# Reshaping a nanobody's contacts with a DUF4298 protein

The target is a DUF4298 domain-containing protein from Neisseriaceae.

Target sequence: MMKNQQDEINRVQALYREWTQLLPQLQADLARYKRAANLVAQLEAFYTDGSYMALMEAEQQGAVFDTQTAGEYSILSEDAIFNALGDFRHITLQRLKSAVAALDSE

Starting nanobody, numbered sequentially rather than by an antibody scheme: QVQLAESGGGLVQPGGSLRLSCSASGGISGFSLIGWYRQAPGKQRELVASISNILRVKTNYADSVKGRFTISRDNVEKRVYLEMNNLKPEDTAVYYCNAIRRKKEYWGQGTQVTVSS

In silico complex, binder last:
């Protein structure tokens, strides 16, 4: 009789232990997401406020900029900022869908 | 070849309103950024307003037109509009529709807006 109750305690205790290890990682993931949202908003402002257009036109007219990087694509490349905005939208939609599913009681 | 077409320019008294419209052959859905520029005689061309919908609907306005002009995009009619209210003589210029797809930009022919009494 007590063995079945102890087995249930042990099983649930293991689940809880795994949860306690995941929680700080989820909090760190949220912090990284918020930092990414801020960075992407700044890229969006640059893309839409005329700055990107002016640089693209200057380059097409013969201006030479140093576009060397640490391995990432140049912001003046064909799709770098466009893809960053699209990728962040995709990540945001997946987080939204997952959050809705987690809260849905069906 | 993509062609941008503007309409809605004209002569108006100070304080009046105009609505500019821009359309593209083949529609506007392929453009990552659409906007309006203007150029007055003897001045450099300047951004008036822009609209993008990659992450979300994002608009931008020149300080000189904030609160008076509104840019909008209608995906059903496949047009971009610039509502211009409380027009001032300083708004007199040729207004150009501009759009970007990938690294290529497209310009319309321009439409004259003249604000005078």
């Amino acid at each position: 009789m007590m063995k079945n109750q102890q087995d249930e305690i042990n099983r649930v205790q293991a689940l809880y232990r795994e949860w306690t290890q995941l929680l700080p990682q989820l909090q760190a993931d949220l912090a990284r997401y918020k930092r990414a949202a801020n960075l992407v908003a700044q890229l969006e402002a640059f893309y839409t406020d005329g700055s990107y257009m002016a640089l693209m036109e200057a380059e097409q007219q013969g201006a030479v900029f140093d576009t060397q990087t640490a391995g990432e694509y140049s912001i003046l490349s064909e799709d770098a900022i466009f893809n960053a905005l699209g990728d962040f939208r995709h990540i945001t939609l997946q987080r939204l869908k997952s959050a809705v599913a987690a809260l849905d009681s069906e | 070849q993509v062609q941008l077409a503007e309409s809605g320019g004209g002569l108006v008294q100070p304080g009046g309103s105009l609505r500019l419209s821009c359309s593209a052959s083949g529609g506007i859905s392929g453009f990552s950024l659409i906007g309006w520029y203007r150029q007055a005689p003897g001045k450099q061309r300047e951004l008036v307003a822009s609209i993008s919908n990659i992450l979300r609907v994002k608009t931008n306005y020149a300080d000189s037109v904030k609160g008076r002009f509104t840019i909008s995009r209608d995906n059903v009619e496949k047009r971009v509009y610039l509502e211009m209210n409380n027009l001032k003589p300083e708004d007199t210029a040729v207004y150009y529709c501009n759009a970007i797809r990938r690294k290529k930009e497209y310009w319309g022919q321009g439409t004259q807006v003249t604000v005078s009494s």

All structures and binding outcomes here are computational estimates, and none has been measured.

## 1. L33V

What happens when L33V shortens a side chain in the nanobody's CDR1? The modelled interaction stays about the same. Valine rests against target Y47 and T48 just as leucine does, so the extra carbon seems dispensable. The starting design remains the parent, the best design so far and the basis for the next candidate.

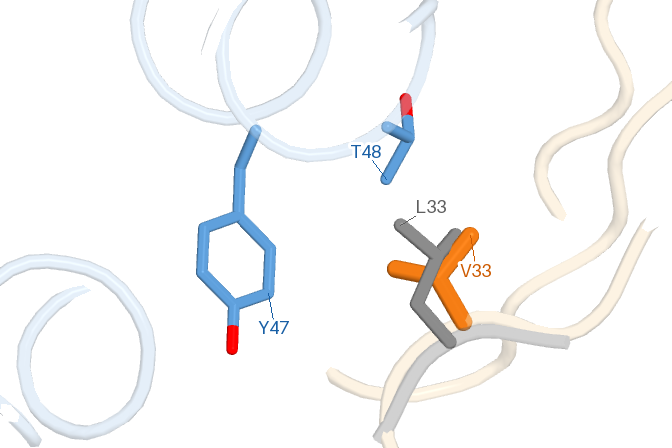
L33V beside target Y47 and T48, with the old side chain gray, the new one orange and target residues blue. In every panel, a dashed line is a polar contact in that particular model; some don't hold up in repeat predictions, and the text doesn't count them.

## 2. K58R/R102Q

How about K58R/R102Q, in CDR2 and CDR3? This pair is predicted to destabilize the complex greatly, leaving no reliable placement for the nanobody. In the parent, K58 lies against target E44 and T48, and R102 forms salt bridges with target E78 and D79. Neutral glutamine cannot keep those bridges, but either substitution could be responsible.

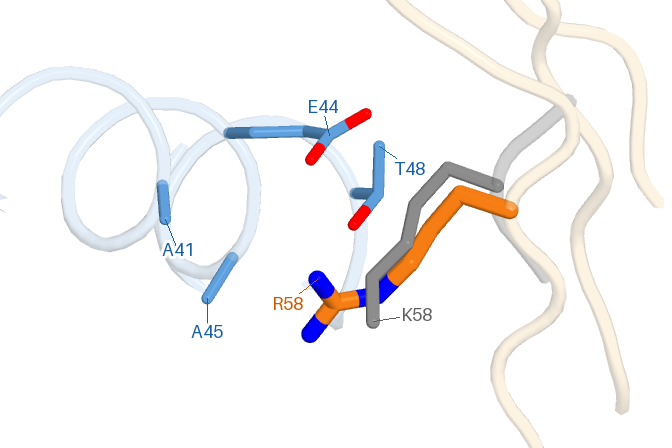
K58R near target A41, E44, A45 and T48.

## 3. I54W/I100K

What comes of adding bulk and charge with I54W/I100K? The modelled interaction gets weaker. Tryptophan keeps I54's contacts with target Y47, F82 and L85. Lysine, however, gives up I100's packing against target M53 and M56 for a hydrogen bond to Y47, and the nanobody shifts. The methionines may prefer a nonpolar neighbor, though the two effects cannot be separated.

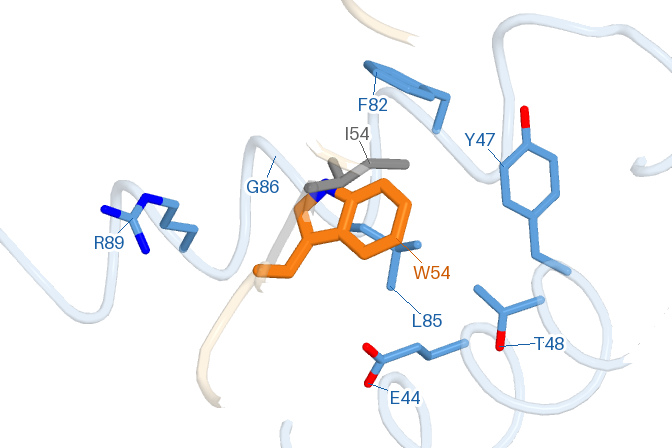
I54W among target Y47, F82, L85 and R89.

## 4. L55E

And if L55E places an acid in CDR2? The modelled interaction becomes much weaker, and no dependable arrangement emerges. The parent's leucine packs against target F88 and R89. Glutamate might seem a natural partner for that arginine, but nonpolar packing probably matters more here.

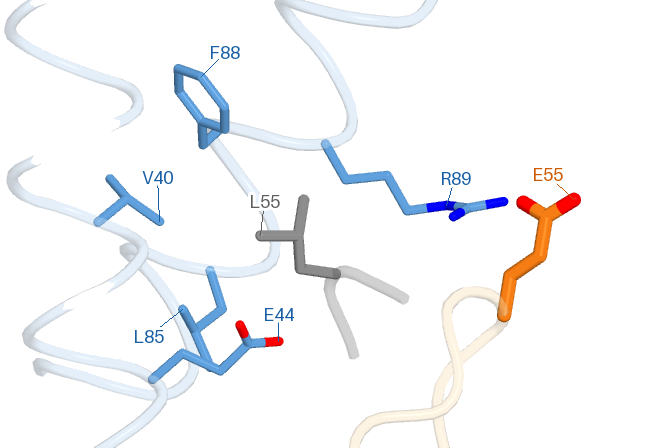
L55E laid onto the parent's pose, near target E44, F88 and R89.

## 5. I54F/E105K

Where does I54F/E105K, an aromatic ring plus a charge reversal, lead? It is predicted to destabilize the complex. Phenylalanine retains I54's contacts and adds target T48, but nanobody S32 loses its hold on target Y47 and F82. In CDR3, lysine removes a negative charge near target E57, yet loses contact with M56 and E57, keeping only M53. The lost packing may outweigh the relief from repulsion.

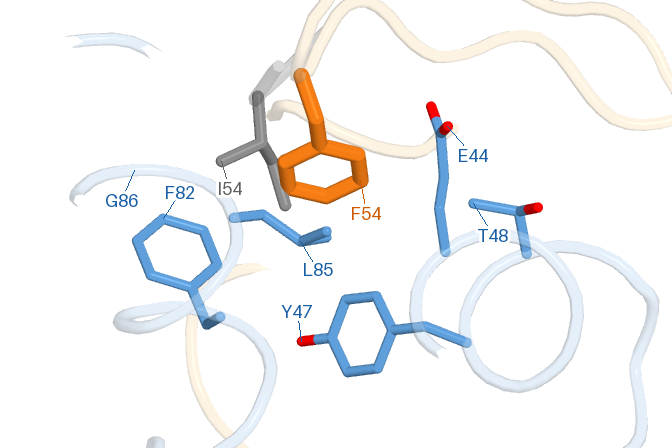
I54F beside target Y47, T48, F82 and L85.

## 6. L33K/S52D

What do the two new charges of L33K/S52D do? They make the modelled interaction far weaker, with the binding geometry uncertain. The parent's L33 leans on target Y47 and T48, which its S52 only grazes. Burying either charge there could be costly, since charged groups prefer water.

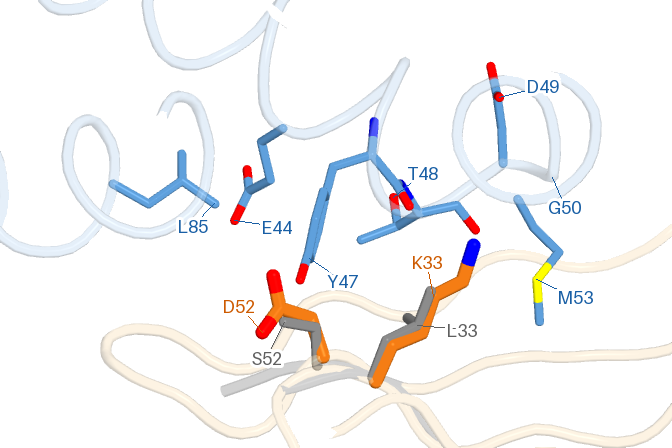
L33K/S52D laid onto the parent's pose, near target Y47, T48 and D49.

## 7. S52H/N98W

Suppose S52H/N98W enlarges two small side chains: what follows? Severe destabilization is predicted. In the parent, S52 merely brushes target Y47 and T48, and N98 in CDR3 hardly reaches target M53. The rings may lack room, but without a trustworthy structure that remains a guess.

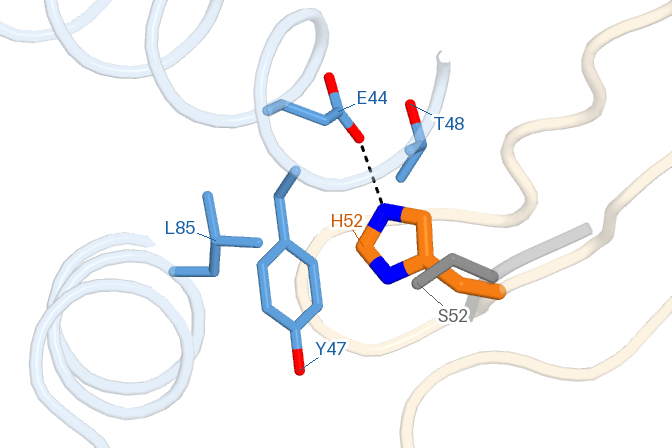
S52H near target E44, Y47, T48 and L85.

## 8. L55H

How does the imidazole ring of L55H fare? The modelled interaction gets much weaker, and the nanobody cannot be placed with confidence. Histidine is flatter and more polar than leucine, and presumably fits less well against target F88 and R89.

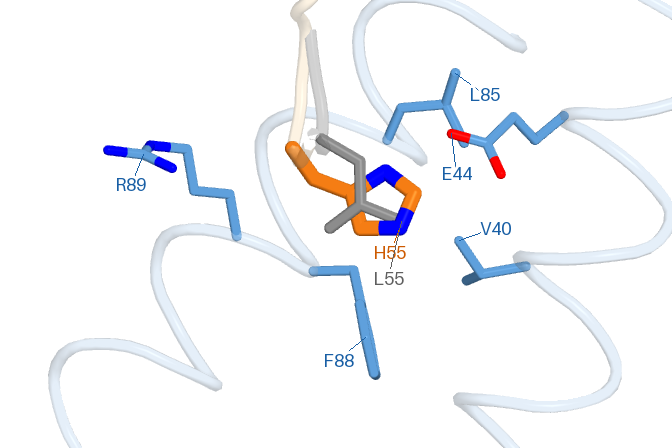
L55H beside target L85, F88 and R89.

## 9. K58N

What is the effect of K58N, which shortens and neutralizes a CDR2 side chain? It is predicted to destabilize the complex. Asparagine still touches target E44 and replaces packing against T48 with a hydrogen bond. That bond apparently does not repay the loss of lysine's long chain or its charge near the acid.

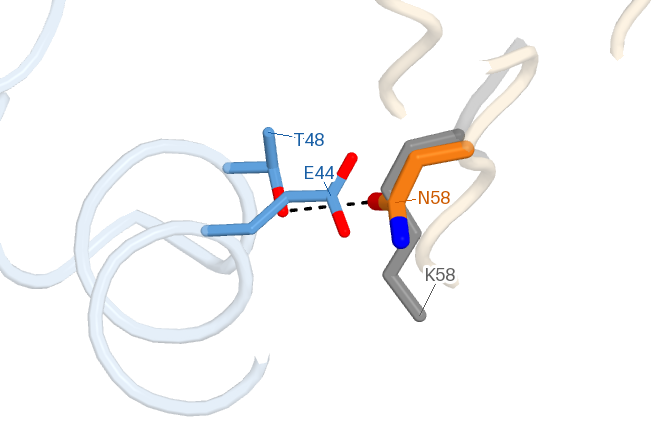
K58N with target E44 and T48.

## 10. L55P/I100E

What should we expect from L55P/I100E? The result is a far weaker modelled interaction, with no credible bound arrangement. Proline constrains the backbone where nanobody L55 hydrogen-bonds to target R89, while glutamate puts charge where I100 meets the target's methionines. Either could account for the loss.

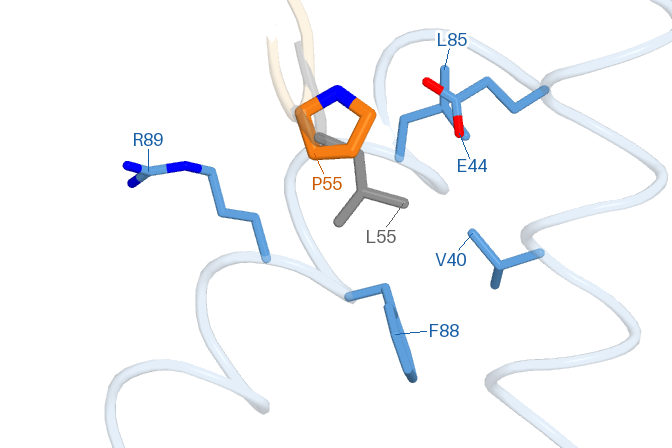
L55P near target L85, F88 and R89.

## 11. L55I/R56V

How do two beta-branched residues, L55I/R56V, compare with the parent? The modelled interaction gets weaker. Isoleucine keeps target F88 and the backbone hydrogen bond to R89, but its other packing moves from R89 to L85. Valine loses R56's salt bridge and scarcely reaches target E44. Both changes may contribute.

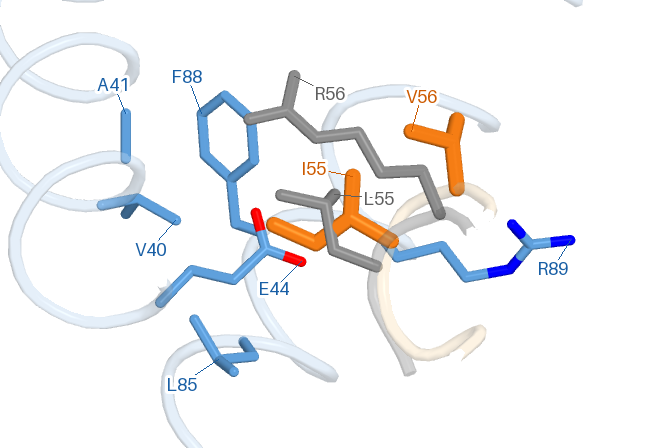
L55I/R56V near target E44, L85, F88 and R89.

## 12. L33I

Does it matter if L33I moves a single methyl branch? It does: the substitution is predicted to destabilize the complex. Isoleucine still meets target Y47 and T48, but neighboring nanobody S32 loses its hydrogen bond and packing with Y47. Valine preserves these, so the cost may lie in disturbing a neighbor.

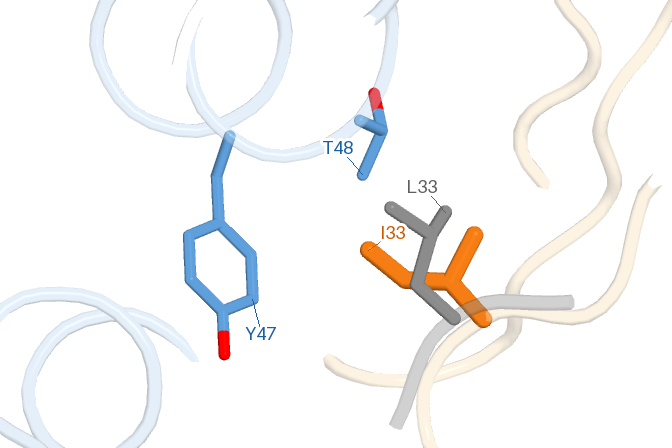
L33I against target Y47 and T48.

## 13. E105V

What if E105V replaces a CDR3 acid with a small nonpolar residue? The modelled interaction gets stronger, and this candidate becomes the parent. Valine preserves packing against target M53, M56 and E57 without placing a like charge beside E57. Its backbone gains a hydrogen bond to target Q60, and nanobody W107 gains one to E57. Comparison with the E105K candidate suggests that removing repulsion helps when packing survives.

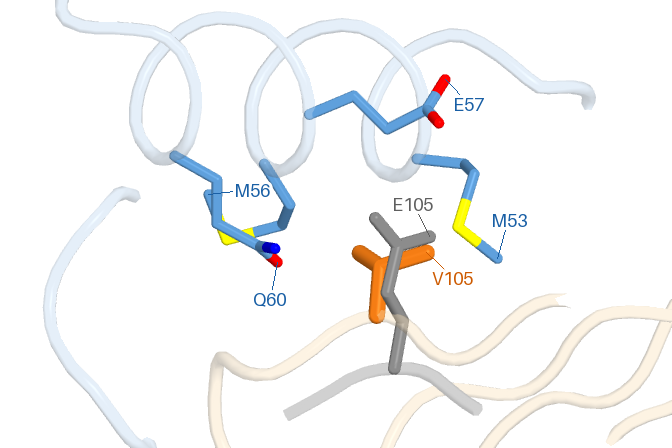
E105V among target M53, M56, E57 and Q60.

## 14. L55V

With V105 in place, what does L55V do? Destabilization is predicted. Like isoleucine, valine keeps target F88 and the backbone hydrogen bond, but trades packing against target R89 for L85. Being nonpolar seems insufficient here, and leucine's shape and reach probably count too.

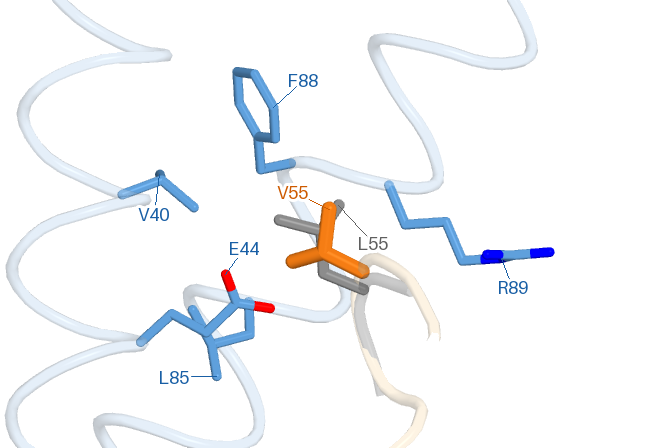
L55V beside target L85, F88 and R89.

## 15. I100L/K103R

What about two conservative CDR3 substitutions, I100L/K103R? Together they are predicted to stabilize the complex, and both pass into the parent. Leucine keeps I100's current contacts with target Y52, M53 and M56 and adds Y47. Arginine retains target M56 and S77 but loses lysine's E78 contact, E59 salt bridge and hydrogen bond to the L76 backbone. Broader nonpolar packing may outweigh those losses, though neither substitution is tested alone.

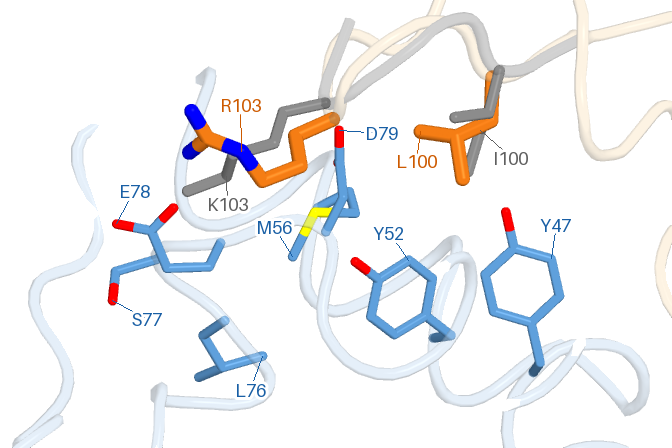
I100L/K103R with target Y47, Y52, M56, S77 and E78.

## 16. L55G

What happens when L55G removes a side chain altogether? The modelled interaction gets much weaker. The backbone hydrogen bond to target R89 survives, but the parent's packing against target L85, F88 and R89 vanishes. This points to the side chain as the main contributor, although glycine may also loosen the loop.

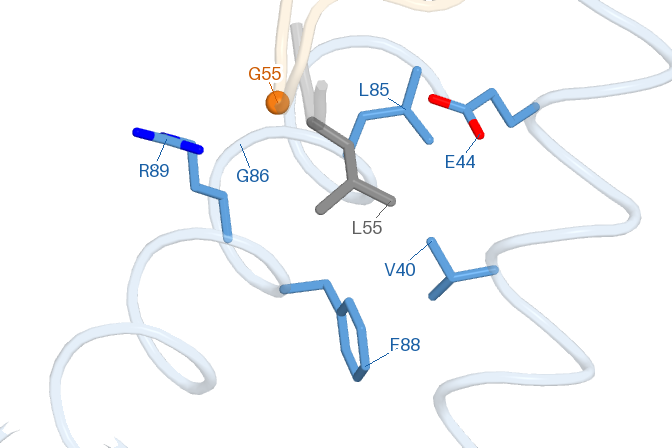
L55G near target L85, F88 and R89.

## What this target wants from a binder

The best design carries I100L/K103R/E105V: QVQLAESGGGLVQPGGSLRLSCSASGGISGFSLIGWYRQAPGKQRELVASISNILRVKTNYADSVKGRFTISRDNVEKRVYLEMNNLKPEDTAVYYCNALRRRKVYWGQGTQVTVSS

Its modelled interaction is far stronger than the starting design's, and its interface is predicted with moderate confidence.

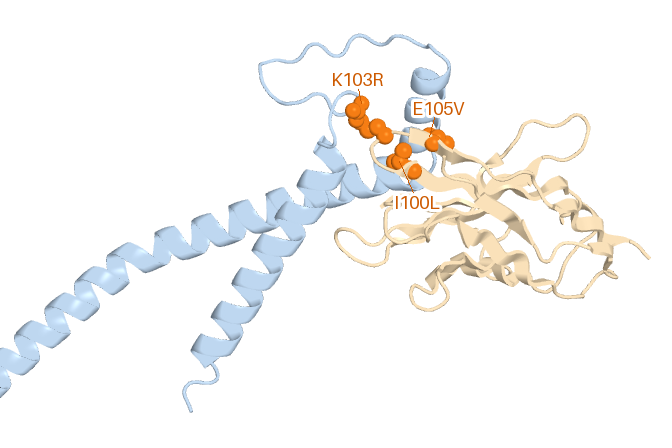
The final complex, with the target pale blue, the nanobody pale orange and the I100L/K103R/E105V side chains as orange spheres.

The predictions favor well-fitted nonpolar side chains against the target's helices. In CDR2, that means leucine at 55 against target L85, F88 and R89, where every candidate with a replacement fares worse, and isoleucine at 54 against target Y47, F82 and L85. In CDR3, they favor L100 together with R103, plus uncharged V105, around target M53 and M56. In CDR1, position 33 accepts leucine or valine more readily than isoleucine.

Around this core, the favored design keeps nanobody R56 and K58 near target E44, and S32 hydrogen-bonded to target Y47. The predictions argue against an acid at nanobody 105 beside target E57. More tentatively, since the evidence comes from paired substitutions, they disfavor charges at nanobody 33, 52 or 100 and bulky rings at 52, 54 or 98.